Q: The target is a peptidase inhibitor family I36 protein from Nonomuraea glycinis, and the binder is a 70-residue minibinder.

Target sequence: MRVRRLMATLGSAAMVSAAVLAGASAASADAADLEACQAQKAVCFFANGVEGEPASYPGAPTTCTVLPFTVHTEFNFSTKAIQVYRTTDCTGHALTFPANDFHTFNGFDGRSFKAAS

Starting binder: MIKNVKYSNEDLVLEFIETDDPDFPYVGYLYPKDGSRGSDKSSELQVKTEEDVEEIIPVLVRRKGLKKVQ

Modelled complex:
Amino acid sequence: MRVRRLMATLGSAAMVSAAVLAGASAASADAADLEACQAQKAVCFFANGVEGEPASYPGAPTTCTVLPFTVHTEFNFSTKAIQVYRTTDCTGHALTFPANDFHTFNGFDGRSFKAAS
Amino acid sequence: MIKNVKYSNEDLVLEFIETDDPDFPYVGYLYPKDGSRGSDKSSELQVKTEEDVEEIIPVLVRRKGLKKVQ
Repeated sequence: MRVRRLMATLGSAAMVSAAVLAGASAASADAADLEACQAQKAVCFFANGVEGEPASYPGAPTTCTVLPFTVHTEFNFSTKAIQVYRTTDCTGHALTFPANDFHTFNGFDGRSFKAAS
Repeated sequence: MIKNVKYSNEDLVLEFIETDDPDFPYVGYLYPKDGSRGSDKSSELQVKTEEDVEEIIPVLVRRKGLKKVQ
């Protein structure tokens, strides 16, 4: 039985994983999230201000999309305008945000959105 | 400390100001030089902490190619 072969293989993989992650500092977690949204040309939403993990939608879906939490901030890095609704079915009054726009909209509880076609 | 910082290029102004809103004491605006902050053509971000403002500024400055105004 050759137990050493398994140990050597696992040891090499662990070292590579630790070294790679050390270069990506978490000191700018909000910055890293925004840069990822930008790189993917996504529409990204935050619950309040720019705190916490955003909900990210690359490609800006044109079908009604239910948001996973109530949102109050958008960054639209896509090429399309978006419409944000208080409902979960993209009905009623919408806030419209053009491409490359960002806004905080306190007092408007966003629960669904779609991009304009 | 963030007080009233401003960045610009030929076309755009990015500005962060401190307000007296207890829930969102920091407001960021991005607007055309021939417009004003809070206009229909501006972006507006409301932020709770100075730490978040300090994290956001470099991202926007790099994306828009802005320089600090002196």

How does this design sit on the target?

A: All structures and binding effects here are computed, with none measured. The binder's fourth strand pairs with a target strand, Glu44 making backbone hydrogen bonds to target Phe102 and Thr104. Binder Leu30, Leu45 and Leu60 gather around Phe102. The binder's helix lies against target Val50, Ala31 and Glu35, and its Arg63 reaches target Gln38, Phe77 and Asn100. Each variant is compared with the parent, the best design up to that point.

Q: What do the mutations Glu44Lys and Ile56Val do together?

A: They are predicted to weaken binding greatly. In the parent, Glu44 pairs with the target strand and Ile56 rests on target Val50, but the variant has no reliable placement. Reversing a charge on the pairing strand may be disruptive, though the two effects cannot be separated here.

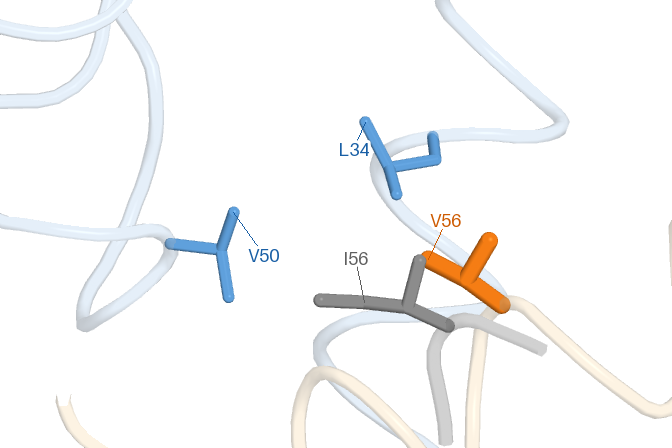
Ile56Val is laid onto the parent's pose near target Leu34 and Val50, with the old side chain gray, the new one orange and target residues blue. Dashes in these pictures mark polar contacts in a single prediction; the text counts only contacts that most of the models share.

Q: What about Phe24Tyr with Thr49Tyr?

A: The modelled interface deteriorates. The binder adopts a different pose, in which loop residue 24 leaves target Asn106 and only grazes Pro98 and Asp101. Tyr49 meets target His103, where threonine had no steady partner, but that new contact belongs to a less favorable arrangement overall.

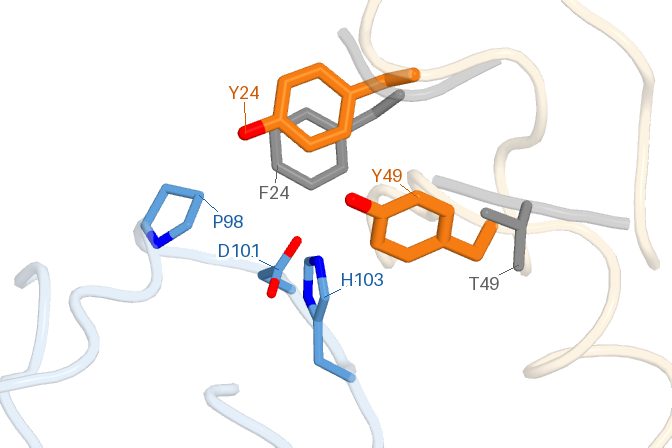
Phe24Tyr and Thr49Tyr appear near target Pro98, Asp101 and His103, with the old binder laid onto the new pose.

Q: How do Ser43Ala and Glu44Gln fare?

A: They bring a predicted loss. Ser43 hydrogen-bonds to target Asp101 and the backbone of Phe102, whereas alanine, lacking the hydroxyl, only leans on Phe102. Gln44 keeps the backbone pairing with target Thr104 but loses it with Phe102. Together they probably loosen the joined strands.

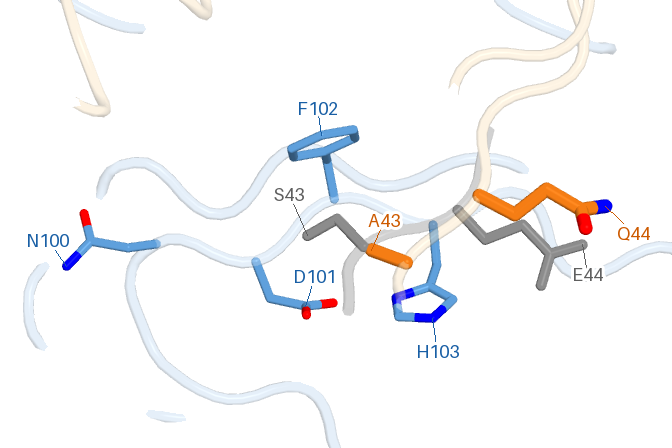
Ser43Ala and Glu44Gln are shown with target Asp101, Phe102 and His103.

Q: And Glu55Thr with Ile56Val?

A: This pair is computed to be favorable and becomes the parent. Glu55, on the helix, holds a negative charge close to target Asp30. The smaller, neutral threonine settles against target Ala29, Asp30 and Ala31, plausibly trading repulsion for a close fit. Val56 keeps the contact with target Val50. Its presence in a gain also points to Glu44Lys as the likelier cause of the earlier large loss.

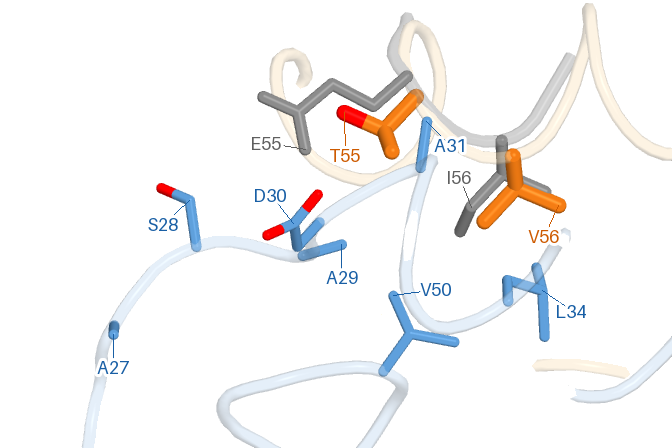
Glu55Thr and Ile56Val are shown beside target Ala29, Asp30, Ala31 and Val50.

Q: What happens with Glu51Tyr and Asp52Trp on the binder's helix?

A: A large loss is predicted, and the parent stays. Binder Glu51 only brushes target Ser28, but Asp52 hydrogen-bonds to the backbone of target Ala29 and touches Val50. The variant cannot be placed with confidence. Although Asp52 lies near a like charge, target Glu51, its bond may be worth keeping, and two large rings may not fit beside these loops.

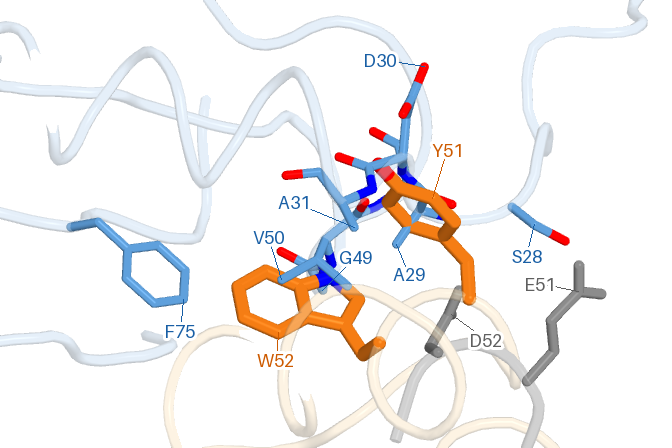
Glu51Tyr and Asp52Trp are laid onto the parent's pose near target Ser28, Ala29 and Val50.

Q: What is the effect of Val47Ile and Val59Phe?

A: The modelled interface improves, and both are carried forward. Val59 touches target Ala31, Leu34 and Glu35. Phenylalanine gives up Ala31 but extends to Gln38 and Phe77, so its ring seems to fill the space between the target's helix and that aromatic residue. Binder Arg63 also regains a hydrogen bond to Gln38 that the parent had lost. Strand residue 47 exchanges its contact with target Gly49 for a faint one with Val50, making Phe59 the likelier contributor.

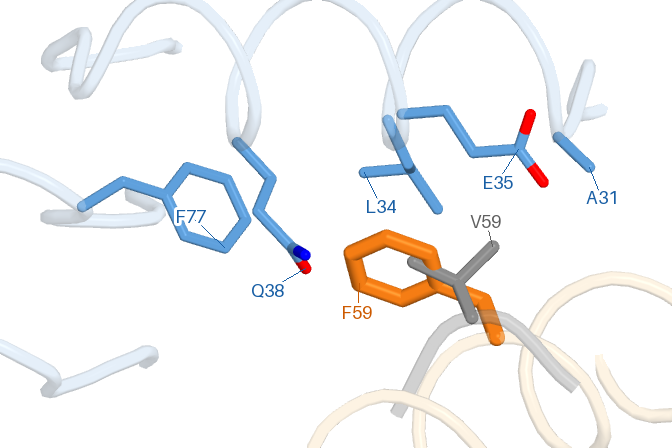
Val59Phe is shown among target Ala31, Leu34, Glu35, Gln38 and Phe77.

Q: What does Leu45Tyr do alone?

A: It is computed to be strongly unfavorable. Leu45 points from the pairing strand into a hydrophobic patch of target Val50, Phe75 and Phe102. With tyrosine, no dependable complex emerges. The site probably lacks room for a rigid ring and offers little to a buried hydroxyl.

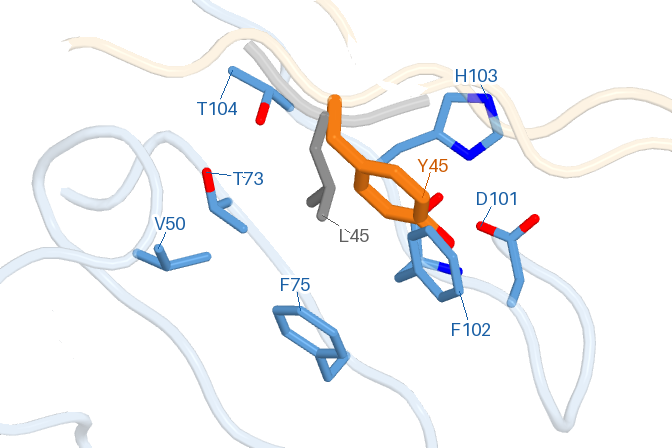
Leu45Tyr is laid onto the parent's pose among target Val50, Phe75 and Phe102.

Q: And Lys64Tyr?

A: This mutation is predicted to strengthen binding, giving a new parent. Lys64, near the end of the helix, scarcely reaches target Asn100. Tyrosine lies against target Phe102, joining the leucines around it, while binder Val56 loses touch with target Val50. As the only mutation, Tyr64 accounts for the gain, probably by covering more of the Phe102 ring.

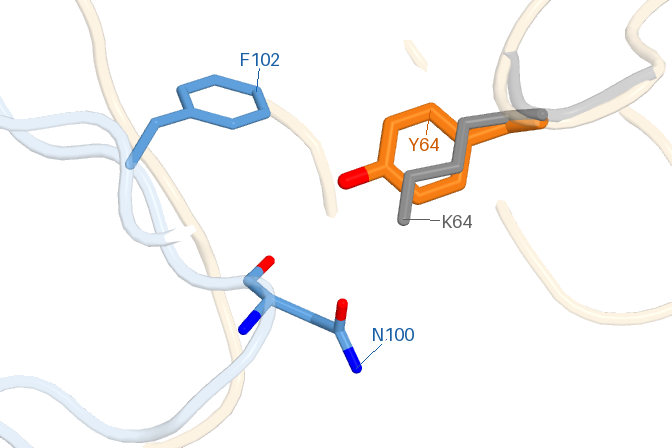
Lys64Tyr is shown with target Asn100 and Phe102.

Q: How does the design respond to Gln46Lys and Phe59Val?

A: The pair is computed to be unfavorable. Lys46 keeps the strand's contacts with target Thr104 but loses glutamine's hydrogen bond to Asn106. Val59 draws back to target Ala31 and Glu35, giving up Leu34, Gln38 and Phe77. Either retreat could explain the result.

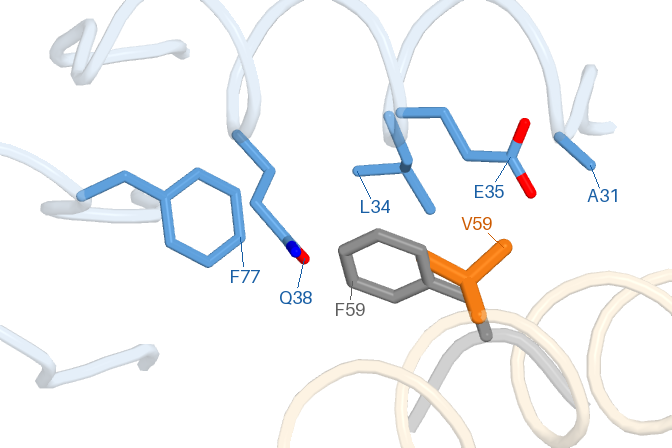
Phe59Val is shown with target Ala31, Leu34, Glu35, Gln38 and Phe77.

Q: What follows from Leu30Pro with Leu45Met?

A: The modelled interface deteriorates sharply. Both leucines contact target Phe102 in the parent, and the variant finds no trustworthy position. Proline removes a backbone hydrogen-bond donor from the binder's third strand and may distort the sheet. Methionine may fit the hydrophobic patch less well than leucine, but its own effect is unknown.

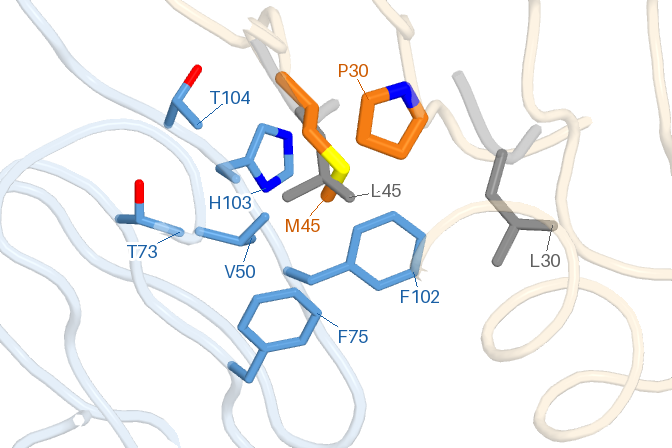
Leu30Pro and Leu45Met are shown with target Val50, Phe75 and Phe102.

Q: What about Asp23Glu?

A: Predicted binding is essentially unchanged, so the parent is retained. Neither side chain at this loop position has a lasting contact with the target, and the charge stays the same.

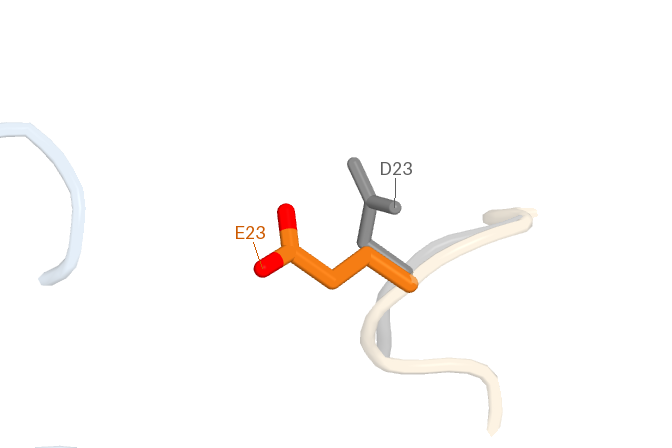
Asp23Glu is shown with no target residue close enough to draw.

Q: And Ser43Ala combined with Phe59Val?

A: These are predicted to weaken binding. Ala43 again forfeits the hydrogen bonds to target Asp101 and Phe102. Val59 falls short of target Gln38 and Phe77, and binder Arg63 loses its bond to Gln38. Each mutation has now appeared in predicted losses with different partners, which supports serine and phenylalanine without isolating either.

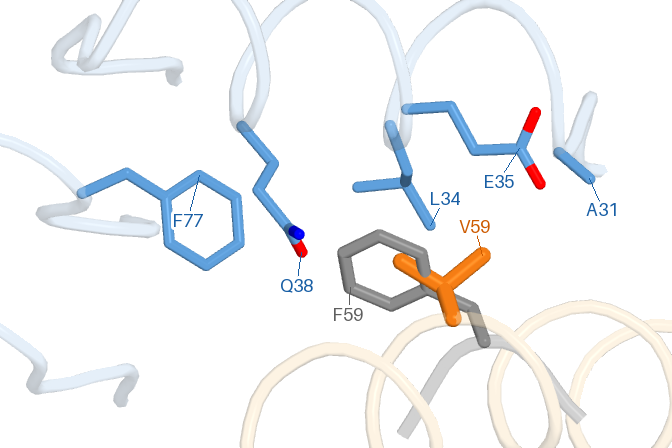
Phe59Val appears beside target Ala31, Leu34, Glu35, Gln38 and Phe77.

Q: What do Met1Gly and Gly38Asp do?

A: They give a predicted gain, and the variant becomes the parent. Neither loop position on the binder touches the target steadily before or after, so the contacts do not explain the improvement.

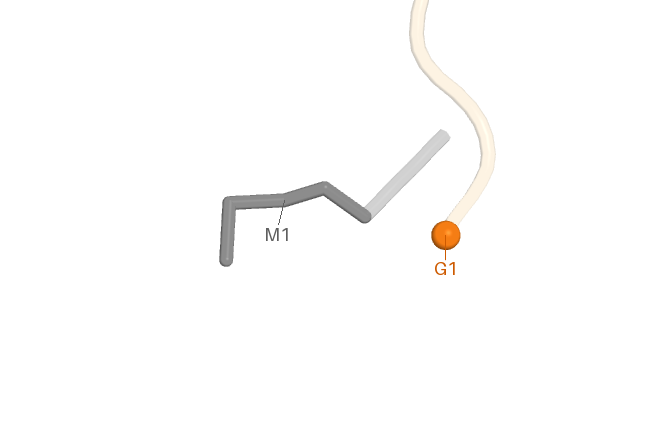
Met1Gly is shown with no target residue within drawing distance.

Q: How about Ser42Arg and Glu51Leu?

A: The modelled interface holds about level, and neither is kept. Arg42, just before the pairing strand, has a backbone hydrogen bond to target His103, where serine makes only light contact. Leu51 loses the faint touch on target Ser28, and binder Tyr64 gains a bond to the backbone of target Asn100. These shifts seem minor or offsetting.

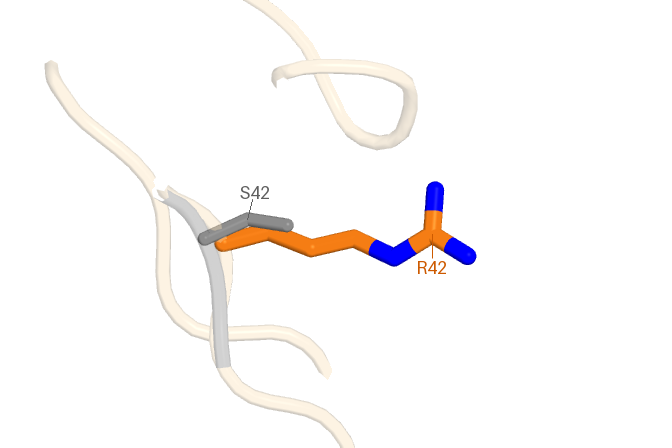
Ser42Arg is shown without any target residue near enough to include.

Q: What comes of Ser42Ala and Arg62Lys?

A: The computed effect is roughly neutral, leaving the parent in place. Ala42 also has the backbone bond to target His103, suggesting that no particular side chain is needed for it. On the helix, Arg62's salt bridge with target Glu35 fades to a marginal contact with lysine. The bridge may be dispensable, unless Ala42 compensates.

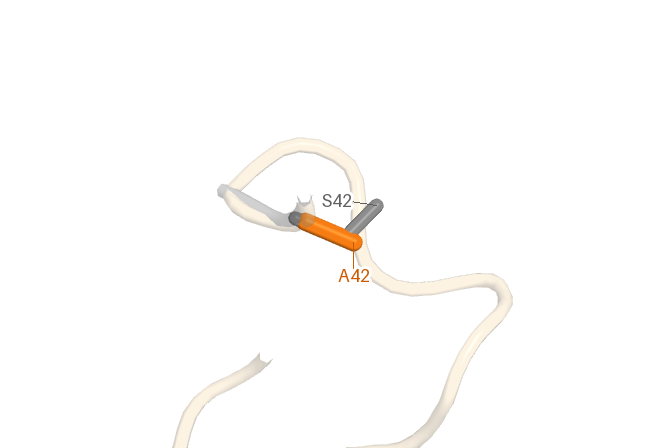
Ser42Ala is shown with no target residue close by.

Q: And Val5Arg with Gly65Asn?

A: No appreciable change is predicted, and the parent stands. Position 5 in the binder's first strand and position 65 in the loop after its helix have no steady target partner in either design.

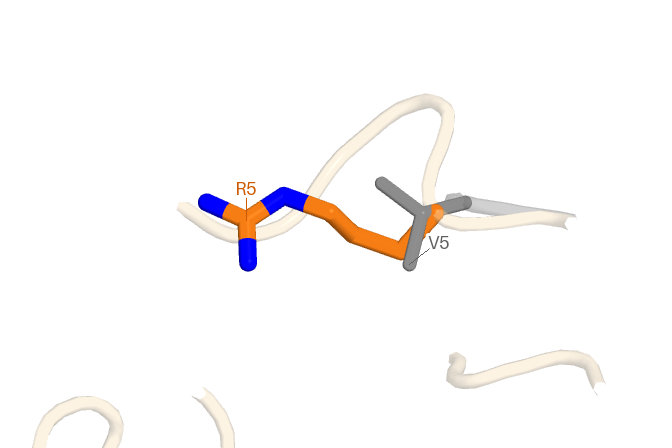
Val5Arg is shown with no target residue in drawing range.

Q: What do Lys48Leu and Leu60Ile do?

A: The result is a predicted loss. Loop residue Lys48 lightly touches target Glu51, while leucine skims Asn48, Gly49 and Glu51 with no positive charge to offer. Ile60 still meets target Phe102, though branching near the backbone may suit the helix less well. Binder Phe24 also loses contact with target Asn48. No single cause stands out.

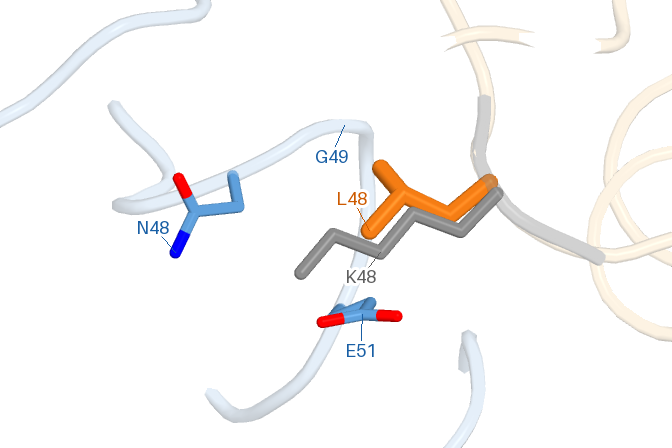
Lys48Leu is shown near target Asn48, Gly49 and Glu51.

Q: Which design is best overall?

A: It is the parent that Met1Gly and Gly38Asp produced, which also carries Val47Ile, Glu55Thr, Ile56Val, Val59Phe and Lys64Tyr. Its interface is modelled with confidence and represents a large predicted gain over the start.

Final binder: GIKNVKYSNEDLVLEFIETDDPDFPYVGYLYPKDGSRDSDKSSELQIKTEEDVETVIPFLVRRYGLKKVQ

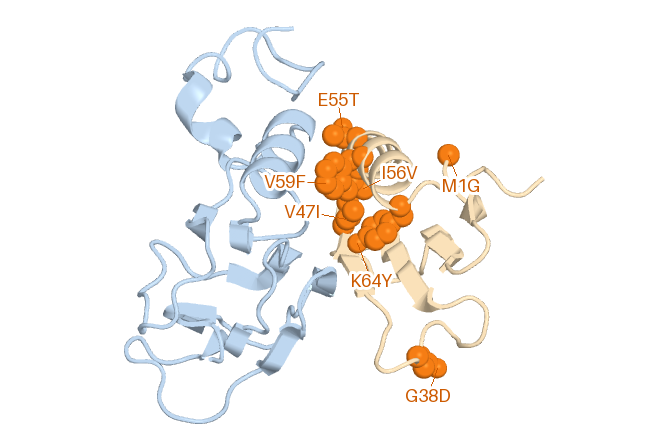
The final complex is shown with the target pale blue, the binder pale orange and side chains that differ from the start as orange spheres.

Q: What does this target want from a binder?

A: The predictions favor a strand paired with target Phe102 and Thr104, with a small hydroxyl at binder position 43, glutamate retained at 44 and an amide at 46 reaching target Asn106. They favor leucine at 45 in the patch of target Val50, Phe75 and Phe102, with binder Leu30, Leu60 and an aromatic residue at 64 also surrounding Phe102.

On the binder's helix, they favor a small neutral side chain at 55 beside target Asp30 and a phenyl ring at 59 reaching target Gln38 and Phe77. Binder Asp52 and Arg63 supply hydrogen bonds in the best model, though neither is tested alone.

They disfavor tyrosine at binder position 45 most clearly. Paired mutations also argue against lysine at 44, proline at 30, bulky rings at 51 and 52 together, and shrinking Phe59 or removing the Ser43 hydroxyl.